# Changing a minibinder against a DUF4440 protein, residue by residue

The target is a DUF4440 domain-containing protein from Pseudomonadota.

Target sequence: MNGIETIARYEAALRDAMLANDVVTLSELIDDDLVFTAPDGQVLSKDDDLDAHRARLLRLHRLDIIETRSRRVGEMVVTVTKAELSGHFGSTPIDGQFAYTRLWRASGARWRVIAGHASRIG

Starting binder: DPELEFAFRMFERAMAAGESESRFRLSNIKLQLRRISDERIEAFIRELEREGSPRAREFAEFLRRFLRERAQ

A model of the two together, with the target as the first chain:
């Protein structure tokens, strides 16, 4: 259930689901109480995030993980994942490197994201 | 307009929430609206008024307030 190597697999699964707009998988990886802060400062709930994927408002054709660093804090793991992105949010292009800080919480045999923040690098 | 439809869904959730959470969510929607032109917002207001549901009318009023505040 725990371990830093396990959370890297969860980060990769999240990446795959985001790239594919796979709402079913995203719903399993994201905690119902999610608080996510987007690069422009907009704060999204789980339902907001899923809606953006469901409506294909967020459309990524590249989300390449460069590196993931993680640190265990109690029953949680904090990750920082740097990735190369290409795509759009609505009419706004997304291109370049971004750093995602996420807080993962153990939930039974699985991990779920309960908080996150994305910032543009550069 | 998918960006404004997304904002409307966020508005519906905000209106279903408790008062303090509702205020937070409404101010948050304004961040998204900053990137949308007056013309697109005005067009969406007309769509909401044609629809005429209570939530659509409330969102139309919210958007009009946003446009007034942005014009100042």
């Amino acid at each position: 259930m725990n371990g830093i190597e396990t959370i890297a697999r969860y980060e990769a699964a999240l990446r795959d689901a985001m790239l594919a707009n796979d709402v079913v998988t995203l719903s399993e990886l994201i905690d119902d109480d999610l608080v996510f802060t987007a690069p422009d400062g907009q704060v999204l709930s789980k339902d907001d995030d899923l809606d953006a994927h469901r409506a294909r408002l967020l459309r990524l054709h590249r989300l390449d993980i460069i590196e993931t660093r993680s640190r265990r804090v109690g029953e949680m793991v904090v990750t920082v994942t740097k990735a190369e992105l290409s795509g759009h949010f609505g009419s706004t292009p997304i291109d370049g490197q971004f750093a995602y800080t996420r807080l993962w919480r153990a939930s039974g045999a699985r991990w779920r994201v309960i908080a996150g923040h994305a910032s543009r690098i550069g | 307009d998918p960006e404004l439809e997304f904002a409307f869904r966020m508005f519906e959730r905000a209106m279903a929430a408790g008062e303090s959470e509702s205020r937070f969510r409404l101010s948050n929607i304004k961040l998204q609206l900053r990137r949308i032109s007056d013309e697109r917002i005005e067009a969406f207001i007309r769509e909401l008024e044609r629809e005429g549901s209570p939530r659509a009318r409330e969102f139309a009023e919210f958007l009009r307030r946003f446009l007034r505040e942005r014009a100042q």

All structures and binding effects described here are computed predictions, and none has been measured in an experiment.

## Trial 1: F6W

Q: What happens when the binder's Phe6, in helix 1, becomes tryptophan?

A: Predicted affinity rises, and this design becomes the current lead. Phe6 lies against the target's Asp48, Asp51, Ala52, Leu57 and Phe89. Trp6 keeps most of that packing, reaches target Gln42 and Leu44, and now meets Asp48 through a hydrogen bond to its backbone. The larger ring and its NH donor, which phenylalanine lacks, may both contribute.

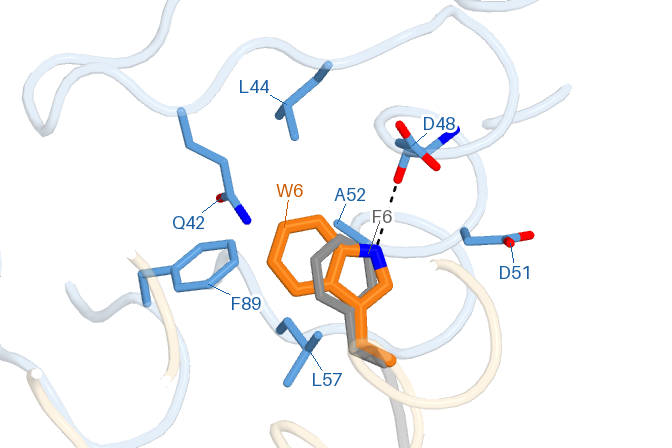
F6W, with the old side chain gray, the new one orange, and target residues including Leu44, Asp48 and Phe89 blue. Dashes in these pictures mark polar contacts in a single prediction; a bond that most other predictions lack is treated as absent in the text.

## Trial 2: R35I

Q: How does isoleucine fare in place of Arg35, in binder helix 2?

A: It scores far below the current lead. Arg35 forms a salt bridge with the target's Asp40, whereas Ile35 only grazes target Thr92. A short hydrocarbon cannot pair with a carboxylate, which probably explains the loss.

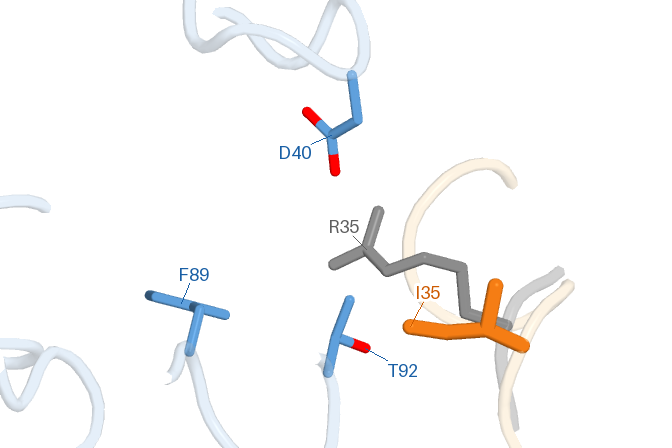
R35I with target Asp40, Phe89 and Thr92.

## Trial 3: R9H

Q: Suppose the binder's Arg9, in helix 1, becomes histidine. What follows?

A: The modelled interaction gets much weaker. Arg9 makes a salt bridge to target Asp51, while the placement of His9 is too uncertain to describe. Histidine is shorter and mostly uncharged at neutral pH, so losing the charge pair is a plausible cause.

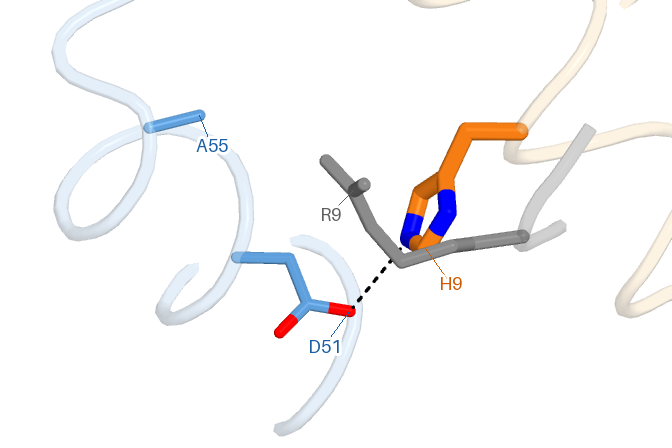
R9H with target Asp51 and Ala55.

## Trial 4: R13H

Q: What does the same substitution do one turn along, at binder Arg13?

A: The predicted effect is negative. Arg13 rests against the target's Asp47 and forms salt bridges with Asp48 and Asp51. His13 merely brushes these residues, suggesting that this acidic patch calls for reach and positive charge.

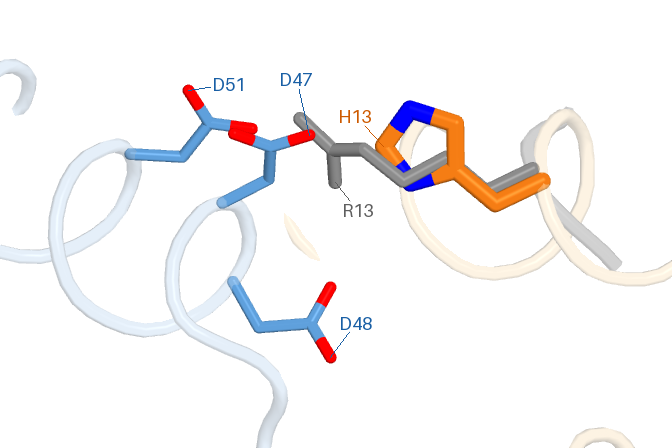
R13H with target Asp47, Asp48 and Asp51.

## Trial 5: M10R

Q: And if Met10, in binder helix 1, becomes arginine?

A: The change is predicted to stabilize the complex and joins F6W in the current lead. Met10 sits against target Asp48. Arg10 keeps that contact and adds a hydrogen bond to target Gln42, while binder Trp6 gains packing against Asp48. Arginine seems to supply a similarly long side chain with a tip better suited to polar, acidic surroundings.

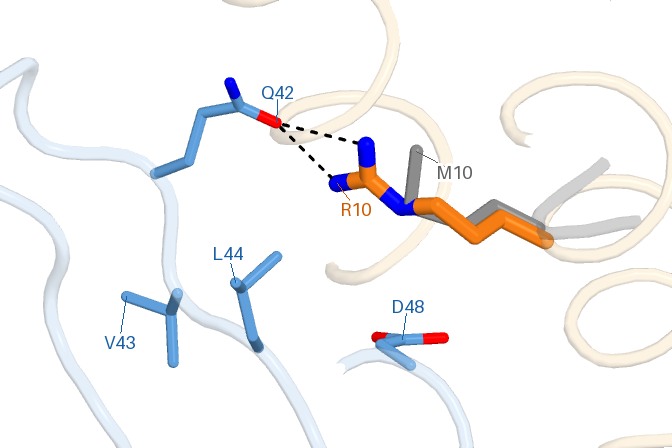
M10R with target Gln42, Val43, Leu44 and Asp48.

## Trial 6: R25K

Q: Does it matter whether position 25, in binder helix 2, holds arginine or lysine?

A: Predicted affinity is about the same, and the current lead keeps Arg25. Arginine only skims the target's Ser45, and lysine makes no lasting contact. There is little direct interaction to lose, and the positive charge is preserved.

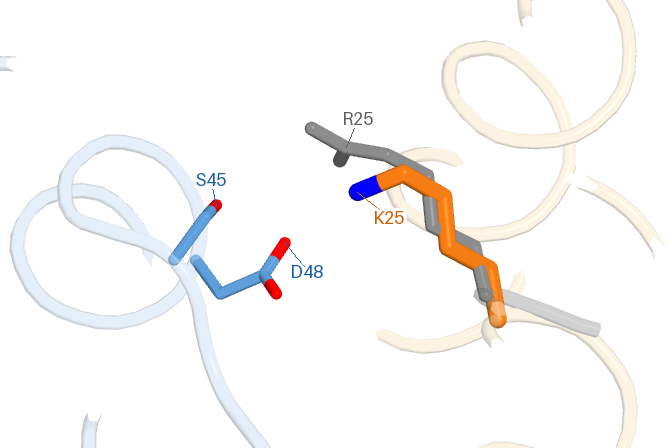
R25K with target Ser45 and Asp48.

## Trial 7: L31D

Q: What comes of putting aspartate at Leu31, in binder helix 2?

A: Predicted affinity falls sharply. Leu31 leans on target Gln42, whereas Asp31 hardly reaches target Gly41 and Val43. Other binder residues shift too: Arg10 trades its hydrogen bond to Gln42 for one to the Val43 backbone and gains a salt bridge with target Asp48, Phe24 moves from Val43 to target Val35, and Asn28 leaves Gln42. Replacing nonpolar packing with negative charge near an acidic surface probably unsettles the fit.

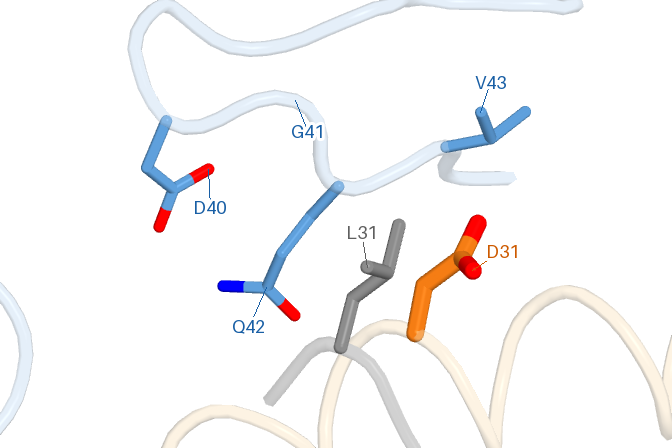
L31D with target Asp40, Gly41, Gln42 and Val43.

## Trial 8: N28Y

Q: Asn28, in binder helix 2, becomes tyrosine. Which way does the prediction go?

A: The predicted effect is strongly negative. Asn28 fits against the target's Gln42 and Val43 and hydrogen bonds to the Val43 backbone. Tyr28 extends the packing to target Gly41 but loses that bond. The added surface apparently cannot make up for a small, well-placed polar group.

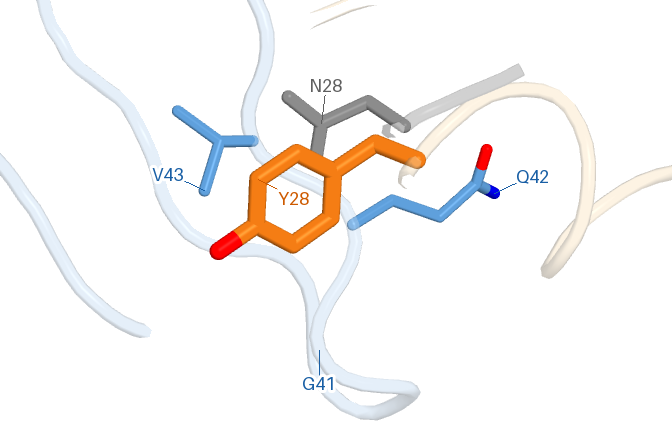
N28Y with target Gly41, Gln42 and Val43.

## Trial 9: R10E

Q: What if binder Arg10 becomes glutamate, reversing its charge?

A: This is predicted to destabilize the complex severely. The hydrogen bond to target Gln42 disappears, and Glu10 sits near target Asp48, where the like charges probably repel. Binder Trp6 loses its contact with target Leu44 and its backbone hydrogen bond, and binder Arg13 comes off target Asp47. New links from the binder's Arg25 to Asp48 and Gln32 to Gln42 do not compensate.

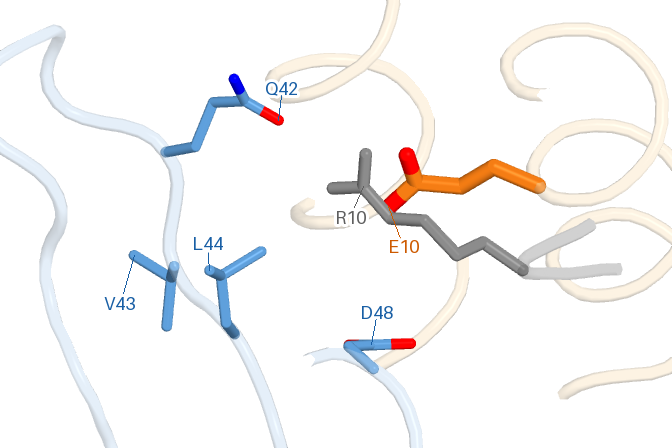
R10E with target Gln42, Val43, Leu44 and Asp48.

## Trial 10: L63M

Q: How does methionine compare with Leu63, in binder helix 4?

A: The predicted effect is neutral, so Leu63 stays. Neither side chain holds a contact with the target, and exchanging similar nonpolar residues away from the interface would be expected to matter little.

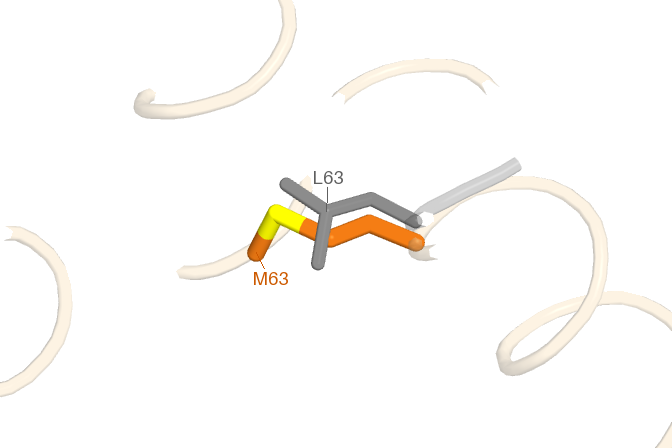
L63M, with no target residue near enough to be drawn.

## Trial 11: F24N

Q: What is the result of turning Phe24, in binder helix 2, into asparagine?

A: The design scores below the current lead. Phe24 covers the target's Val43, while Asn24 finds no consistent partner. The small amide presumably lacks the reach and nonpolar surface that let a ring pack against valine.

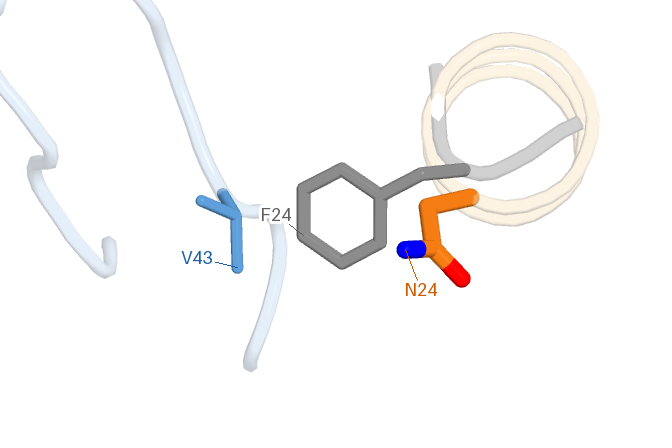
F24N with target Val43.

## Trial 12: Q32Y

Q: Gln32, in binder helix 2, becomes tyrosine. What should we expect?

A: The modelled interaction gets stronger, and the current lead takes up the change. Gln32 makes only glancing contact with target Gln42. Tyr32 settles against both Gln42 and target Phe89, and binder Arg10 gains a salt bridge with target Asp48. The broad ring likely fills space that glutamine leaves open, and the new charge pair may help too.

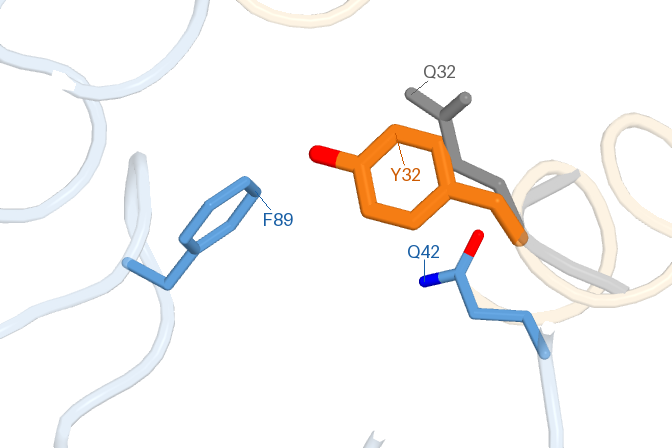
Q32Y with target Gln42 and Phe89.

## Trial 13: R25H

Q: Back at binder Arg25, what does histidine do?

A: Predicted affinity falls. The faint contact with target Ser45 goes, which alone hardly explains the result. However, binder Arg10 also loses its salt bridge to target Asp48, so the cost may be indirect, or may reflect less positive charge near an acidic surface.

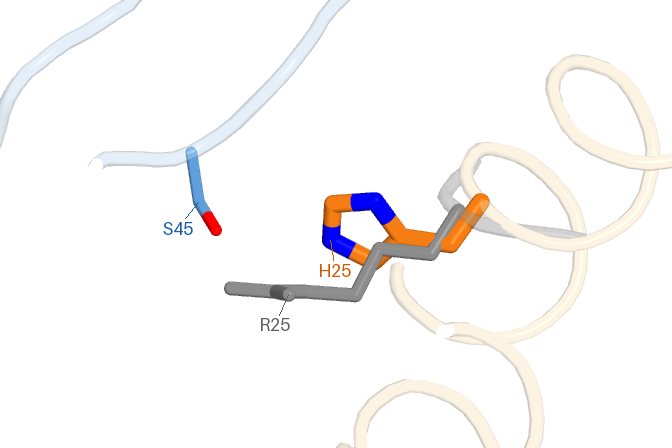
R25H with target Ser45.

## Trial 14: N28S

Q: How does serine fare in place of binder Asn28?

A: It scores about level with the current lead, which retains Asn28. Ser28 gives up packing against target Gln42 and Val43 but preserves the hydrogen bond to the Val43 backbone. Meanwhile, binder Leu31 picks up target Gly41, and binder Trp6 loses packing against target Asp48. Set beside N28Y, this suggests that the hydrogen bond matters more here than packing.

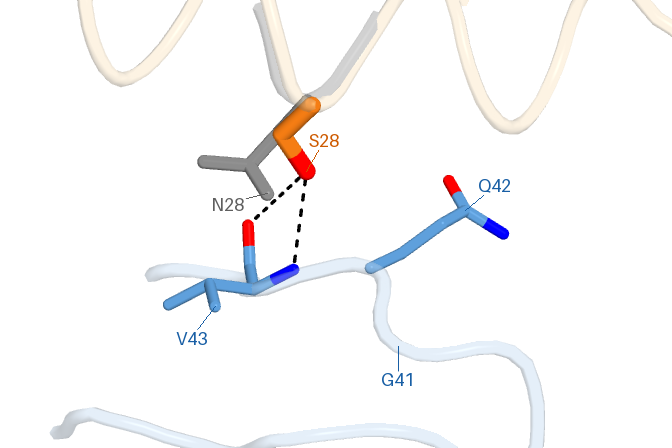
N28S with target Gly41, Gln42 and Val43.

## Trial 15: R25A

Q: What happens if binder Arg25 is shortened to alanine?

A: The change is predicted to destabilize the complex. The light touch on target Ser45 vanishes, and target Asp48 loses both its packing with binder Trp6 and its salt bridge with binder Arg10. Since lysine is tolerated in an earlier lead, while histidine and alanine cost something here, positive charge may be what position 25 contributes.

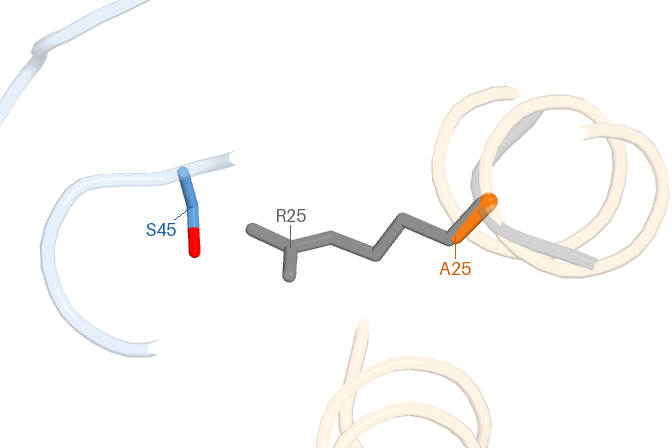
R25A with target Ser45.

## Trial 16: R10K

Q: How does lysine compare with arginine at binder position 10?

A: The modelled interaction gets far weaker, so Arg10 stays. Lys10 still hydrogen bonds to target Gln42 and lies against target Asp48, but the salt bridge is gone. Gln42 also gains packing from binder Trp6 and loses it from binder Asn28. Arginine's broad guanidinium group may serve both target partners at once better than lysine's amine can, although the contacts only partly explain so large a drop.

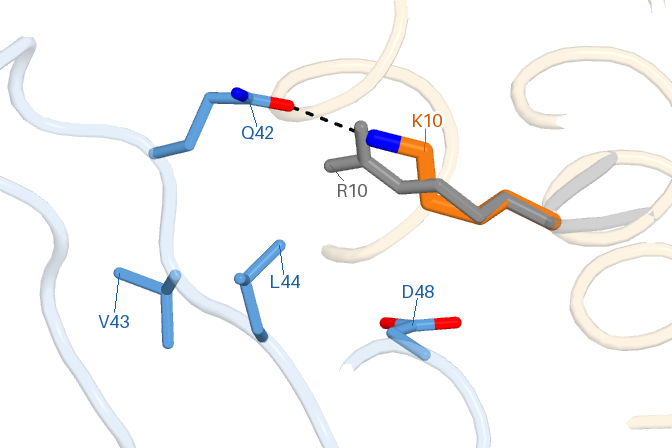
R10K with target Gln42, Val43, Leu44 and Asp48.

## The design with F6W, M10R and Q32Y

The best design overall comes from trial 12. It scores far above the starting binder, and its interface is predicted with confidence.

Final binder: DPELEWAFRRFERAMAAGESESRFRLSNIKLYLRRISDERIEAFIRELEREGSPRAREFAEFLRRFLRERAQ

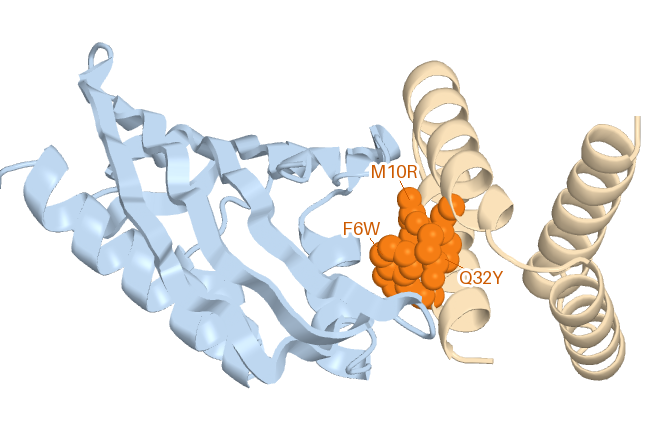
The whole final complex, with the target pale blue, the binder pale orange and the side chains changed by F6W, M10R and Q32Y as orange spheres.

## What this target wants from a binder

The predictions favor long, positively charged side chains facing the target's aspartates. On the binder, Arg10 pairs with Asp48 while bonding to target Gln42, Arg13 pairs with Asp48 and Asp51, and Arg35 with Asp40. They also favor keeping binder Arg9 and a positive charge at position 25, although neither is among the final design's firm contacts.

Alongside those charges, they favor aromatic and nonpolar packing. Binder Trp6 spans the target surface around Leu44, Ala52, Leu57 and Phe89 and bonds to the Asp48 backbone. On binder helix 2, Phe24 meets target Val43, Leu31 meets target Gln42, and Tyr32 meets Gln42 and Phe89. Binder position 28 suits a small polar residue, asparagine or serine, that can bond to the Val43 backbone. The binder's Pro2 and Glu3 also touch the target, but their importance is untested.

The predictions argue against acidic residues at binder positions 10 and 31, a bulky ring at 28, a small polar residue at 24, and shorter, largely uncharged replacements for the interface arginines. At position 10, even lysine is predicted to be a poor substitute, so the shape of the charged group appears to matter as well as its sign.